# Nanobody variants against a Halomonas elongata enzyme

The target was the putative glutathione-dependent formaldehyde-activating enzyme of Halomonas elongata.

Target sequence: MLLEGSCHCGAVRFRVVSPHPYPFNRCYCSICRKTAGGGGYAINLSGDADTLVVHGAEHTSIYQAEIDGLTSPGERHFCSRCASALWVFDPRWPELVHPFASAIDSDLPRPPERVHLMLENKPDWVEIESREQDRCFAGYPDESIAEWHARLGLEEG

Starting nanobody, numbered sequentially rather than by an antibody scheme: QVQLQESGGGLVQPGGSLRLSCAASGFTFSSSAMAWVRQAPEKGLEWVSSEHKSGSYTWYKDSVKGRFTVSRDNAKNTLYLQMNSLKPEDAAQYYCARIPKDNAPWDYRGQGTQVTVSS

Every structure and outcome described here was predicted by computation, and none was measured in an experiment.

## CDR3 and CDR1

The first variant carried W106M in CDR3. The binder's Trp106 had rested against target Arg92 and Trp93 and hydrogen-bonded to the backbone of Arg92. Predicted binding after W106M deteriorated sharply. The variant could not be placed reliably on the target, so there were no new contacts to read. Methionine is hydrophobic but has neither a broad ring nor a side-chain hydrogen-bond donor, and the site probably needed more than a flexible nonpolar chain. The starting design remained the parent sequence.

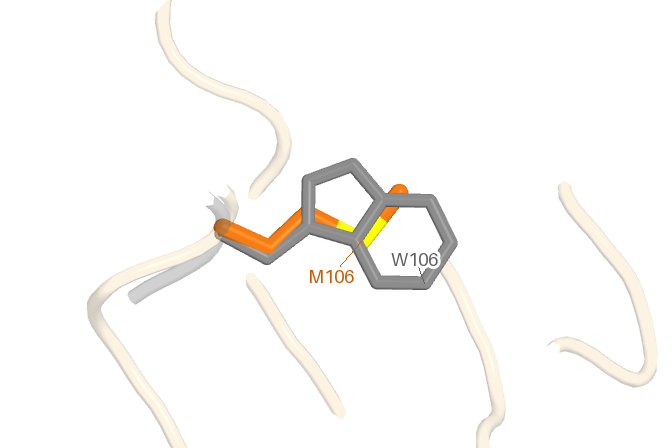
W106M with the old binder laid onto the new pose, the old side chain in gray and the new one in orange; target residues, blue in close-ups, were too distant to be drawn. The close-ups each come from a single predicted structure, whose polar contacts are dashed; the discussion ignores those that don't recur across predictions.

D102H replaced a CDR3 aspartate that had hydrogen-bonded to target Ser144 and touched Ala146, while lying near the like charge of target Glu147. The variant's modelled binding paralleled that of the parent sequence, which was kept. His102 only grazed target Trp93, Leu96, Ser144 and Ala146, and the backbone hydrogen bond from binder Ala33 to target Glu95 disappeared. Relief of charge repulsion may have offset the lost bonds.

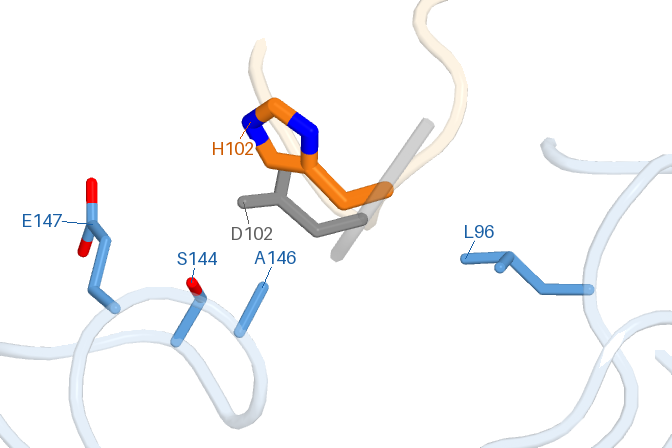
D102H with target Leu96, Ser144, Ala146 and Glu147.

A33I enlarged a CDR1 alanine that had sat against target Glu95 and bonded to it through the backbone. Following A33I, the target was expected to be bound far worse than by the parent sequence. No dependable binding pose emerged, and the mutation was dropped. A branched isoleucine probably did not fit where the binder's main chain approached the target so closely.

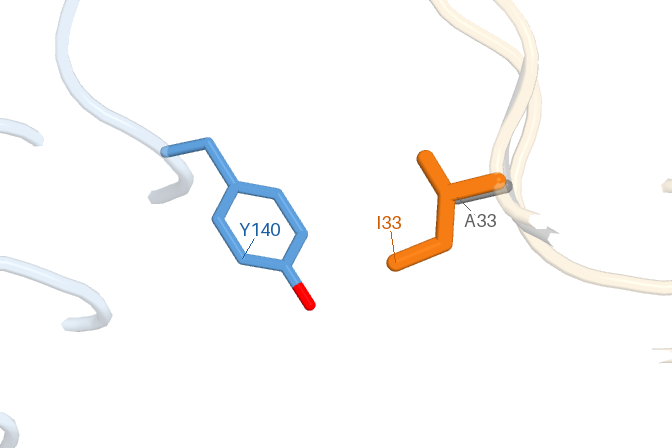
A33I with target Tyr140, the old binder overlaid on the new pose.

S32Y changed the neighbouring CDR1 serine, which had only brushed target Glu95. The computed verdict on this variant was beneficial, and it became the parent sequence. Tyr32 made equally little contact with Glu95. Elsewhere, binder Ala33 lost its packing against target Glu95, binder Asp102 its packing against target Ala146, and binder Asn103 its hydrogen bond to target His98. These contacts did not explain the gain.

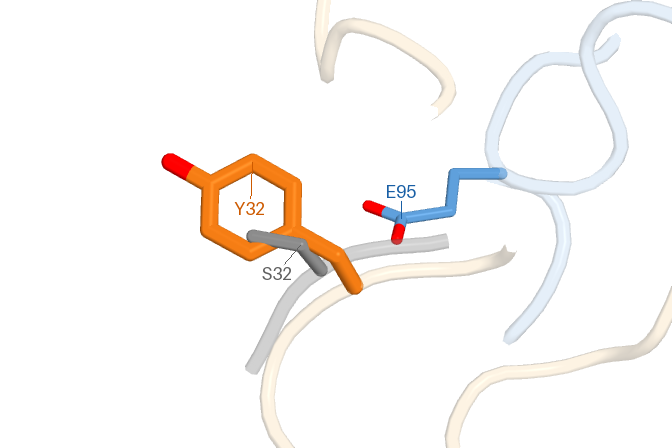
S32Y beside target Glu95.

## The CDRs around the target's Pro91 to Glu95 loop

W59M and K101L came together. In CDR2, Trp59 had covered target Phe89, Pro91 and Pro94, and in CDR3, Lys101 had formed a salt bridge with target Glu95. On this prediction, the pair would make binding much weaker, and neither was retained. The complex was too uncertain for its contacts to be assigned. Aromatic faces pack well against proline and phenylalanine, so losing the ring was a plausible cause, but so was losing the charge pair. The variant did not separate them.

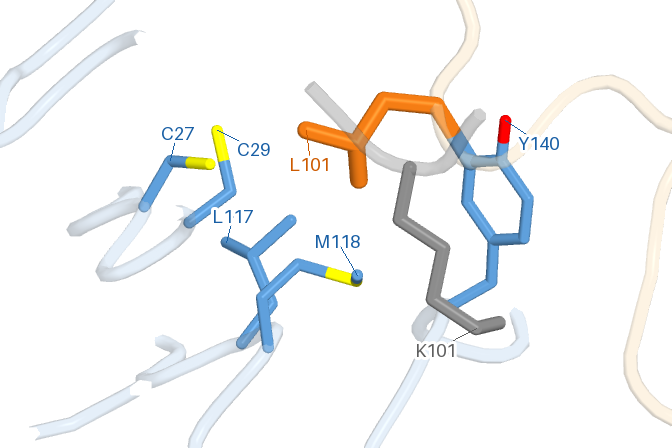
K101L with target Cys27, Cys29, Leu117, Met118 and Tyr140, the old binder overlaid on the new pose.

I99A and K101R both fell in CDR3. Ile99 had lain against target Arg92, Trp93 and Pro94, while Lys101 had paired with target Glu95. Modelled binding after these mutations deteriorated greatly, leaving the parent sequence unchanged. The variant had no trustworthy placement on the target. Because arginine preserved the positive charge, a gap left by alanine at position 99 seemed the simpler explanation, although the bulkier arginine could not be ruled out.

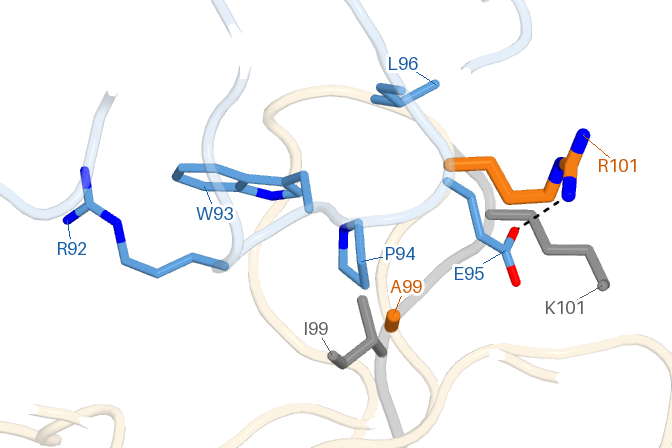
I99A and K101R with target Arg92, Trp93, Pro94, Glu95 and Leu96.

Another CDR3 variant combined I99V with N103W. In the parent sequence, Ile99 had contacted target Arg92, Trp93 and Pro94, and Asn103 had leaned on target Leu96. The variant's predicted binding slightly outperformed that of the parent sequence, and both mutations were carried forward alongside S32Y. Val99 kept only the contact with target Trp93, whereas Trp103 reached target Trp93 and Tyr140. Binder Asp102 gained a hydrogen bond to target Ser144, and binder Trp106 lost its packing against target Trp93. The added aromatic surface may have more than repaid the shorter reach of valine, but neither mutation was tested alone.

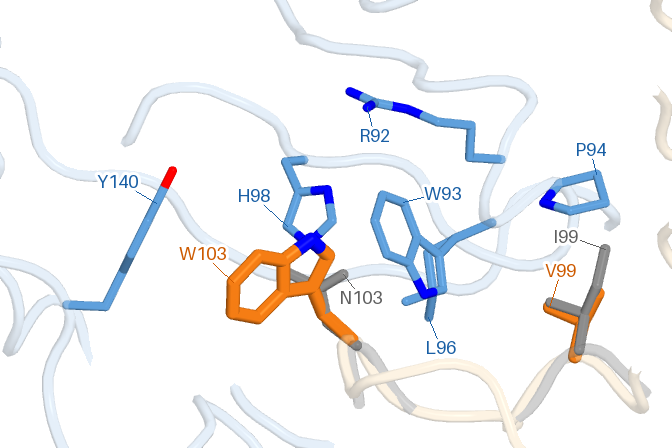
N103W and I99V with target Arg92, Trp93, Pro94, Leu96, His98 and Tyr140.

A33K and W106Q altered CDR1 and CDR3 at once. Ala33 had touched target Pro94 and made a backbone hydrogen bond to target Glu95, and Trp106 had lain along target Arg92 and bonded to its backbone. Following these mutations, the target was predicted to be bound far more weakly than by the parent sequence, so both were discarded. No reliable pose was found. Each position had already responded badly to a different single mutation, which suggested that crowding at 33 and loss of the ring at 106 could both have contributed.

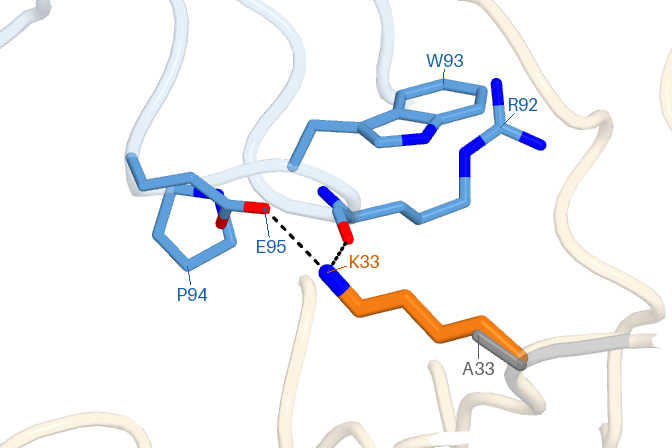
A33K with target Arg92, Trp93, Pro94 and Glu95, the old binder overlaid on the new pose.

S50N was paired with W103N, which restored the starting residue at that CDR3 position. The binder's Ser50, in CDR2, had hydrogen-bonded to the backbone of target Pro91, and its Trp103 had contacted target Trp93 and Tyr140. The predicted verdict was strongly detrimental, and the parent sequence stood. The binding arrangement was too doubtful to interpret. Asn103 had been compatible with the earlier poses, so suspicion fell on Asn50, which may have been too large for the space serine occupied. However, those poses had Ile99, and removing the tryptophan might have cost more with the smaller Val99 in place.

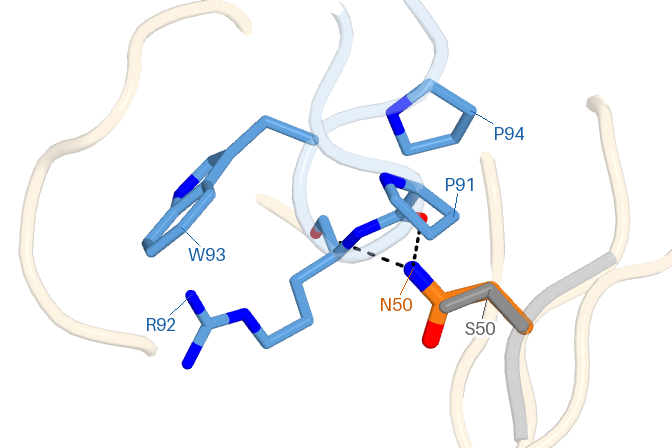
S50N with target Pro91, Arg92, Trp93 and Pro94.

A33K was then combined with W59F. Binder Ala33 had met target Pro94 and Glu95, and binder Trp59 had covered target Phe89, Pro91 and Pro94. On this prediction, the two mutations would make binding far weaker, and they were set aside. The modelling gave no credible complex. Phenylalanine preserved an aromatic ring, whereas every variant that enlarged Ala33 had fared badly. Lys33 was therefore the likelier cause, though it was not isolated.

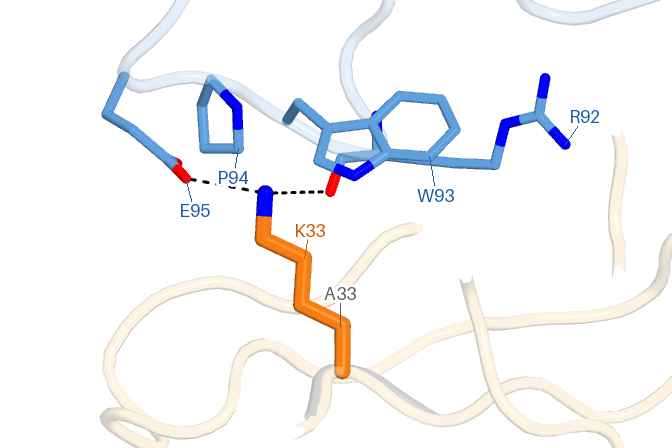
A33K in the variant with W59F, shown with target Arg92, Trp93, Pro94 and Glu95 and the old binder overlaid on the new pose.

## CDR2 side chains

E51I and W59Y were introduced together. Binder Glu51 had made no consistent contact with the target, while binder Trp59 had occupied the patch formed by target Phe89, Pro91 and Pro94. Computed binding after these mutations improved, and both entered the parent sequence. Tyr59 covered the same patch, and Ile51 just grazed target Pro94. Binder Ser50 gained packing against target Pro94, while target Glu95 acquired packing from binder His52 and a backbone hydrogen bond from binder Lys53. In exchange, binder Ala33 lost its backbone bond to Glu95, and binder Trp103 left target Tyr140. A smaller ring at 59, or an uncharged, strand-favoring residue at 51, may have let CDR2 settle closer to the target. The credit belonged to the pair.

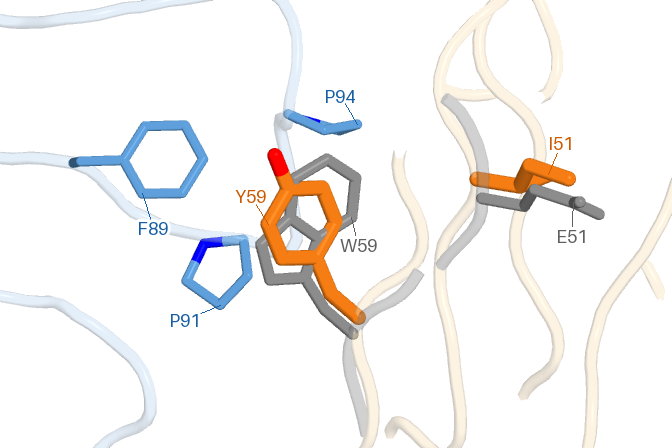
W59Y and E51I with target Phe89, Pro91 and Pro94.

I51Y replaced the new isoleucine, which had made only glancing contact with target Pro94. The variant's predicted binding underperformed that of the parent sequence, so Ile51 stayed. Tyr51 found no lasting partner on the target. Binder His52 gained packing against target Pro94 and lost it against target Asp50, binder Ala33 recovered its backbone bond to target Glu95, and binder Asp102 came to rest against target Ser144. The cost was probably indirect, with the bulky ring disturbing how CDR2 presented its other residues.

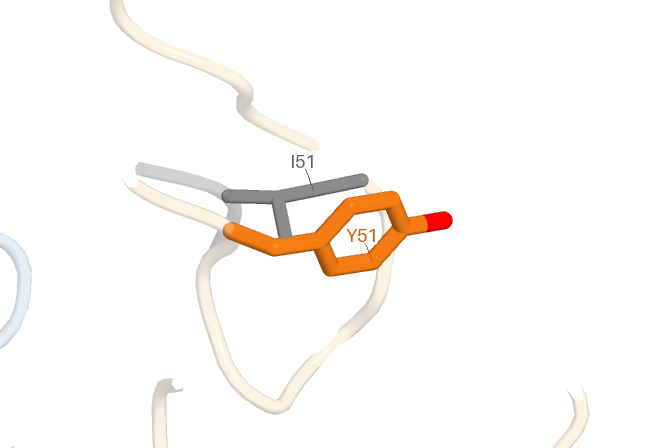
I51Y, with no target residue near enough to be drawn.

K53R exchanged one basic residue for another. Binder Lys53 had lain against target Glu95 and bonded to it through the backbone. The computed verdict was inconsequential, and the parent sequence kept its lysine. Arg53 preserved both interactions and added salt bridges to target Asp50 and Glu95. These brought no evident advantage, perhaps because the cost of stripping water from the charges and immobilizing a long side chain cancelled the attraction.

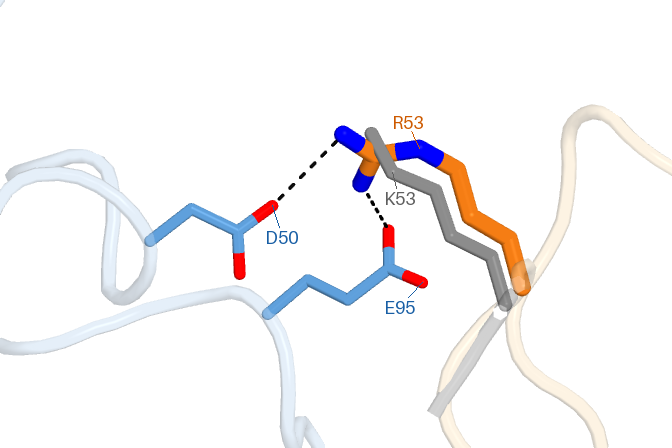
K53R with target Asp50 and Glu95.

## The CDR3 proline

P100L replaced a binder proline that had scarcely reached target Trp93. On this prediction, the mutation would make binding much weaker, and Pro100 was retained. Leu100 touched Trp93 just as lightly, but other contacts shifted. Binder His52 lost its packing against target Asp50 and Glu95, and binder Lys53 lost its backbone bond to Glu95. Meanwhile, binder Ala33 regained a backbone bond to Glu95, and binder Asp102 gained packing against target Ser144 and a hydrogen bond to the backbone of target Ile145. Proline restricts the main chain, so it may have held CDR3 in a shape that allowed CDR2 to engage as well.

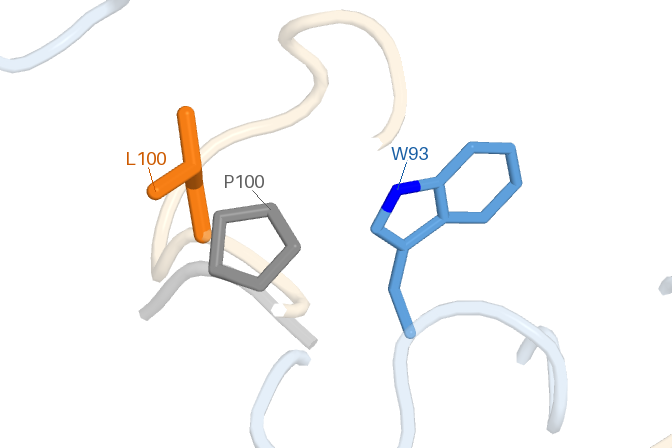
P100L beside target Trp93.

## The whole interface

The best design of the series carried S32Y, E51I, W59Y, I99V and N103W. Its predicted binding ranked far above that of the starting design, and its interface was modelled with confidence.

Final sequence: QVQLQESGGGLVQPGGSLRLSCAASGFTFSSYAMAWVRQAPEKGLEWVSSIHKSGSYTYYKDSVKGRFTVSRDNAKNTLYLQMNSLKPEDAAQYYCARVPKDWAPWDYRGQGTQVTVSS

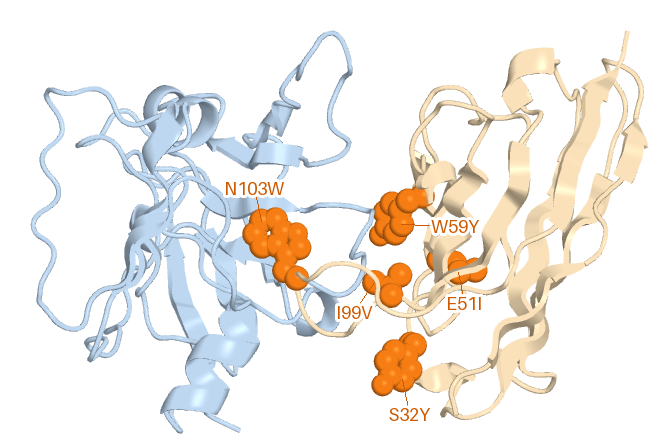
The final complex, with the target in pale blue, the binder in pale orange and the side chains that differ from the start as orange spheres.

The predictions favored a binder that surrounded the target's Pro91 to Glu95 loop with aromatic side chains. Framework Trp47, which was never varied, met target Pro73, Pro91 and Arg92, and binder Tyr59 covered target Phe89, Pro91 and Pro94. From CDR3, Trp106 lay against target Arg92 and Trp93, and Trp103 against target Trp93 and His98. The binder further engaged Trp93 through a branched hydrophobic residue, Val99, and a backbone hydrogen bond from Ala104.

Close to that loop, the predictions favored small binder residues: Ala33 against target Pro94 and Glu95, and Ser50 bonded to the backbone of target Pro91. Polar links ran from binder His52 to target Asp50, from the backbone of binder Lys53 to target Glu95, and from binder Asp102 to target Ser144. Arginine at 53 and histidine at 102 served about equally well. The binder's Tyr32, Ile51 and Pro100 were preferred despite hardly touching the target, possibly because they shaped its loops.

On the evidence of single mutations, the predictions argued against enlarging binder Ala33, removing the ring at 106, replacing Pro100 or placing tyrosine at 51. Paired mutations suggested, less firmly, avoiding a larger residue at 50, a nonaromatic one at 59, alanine at 99 and replacement of Lys101.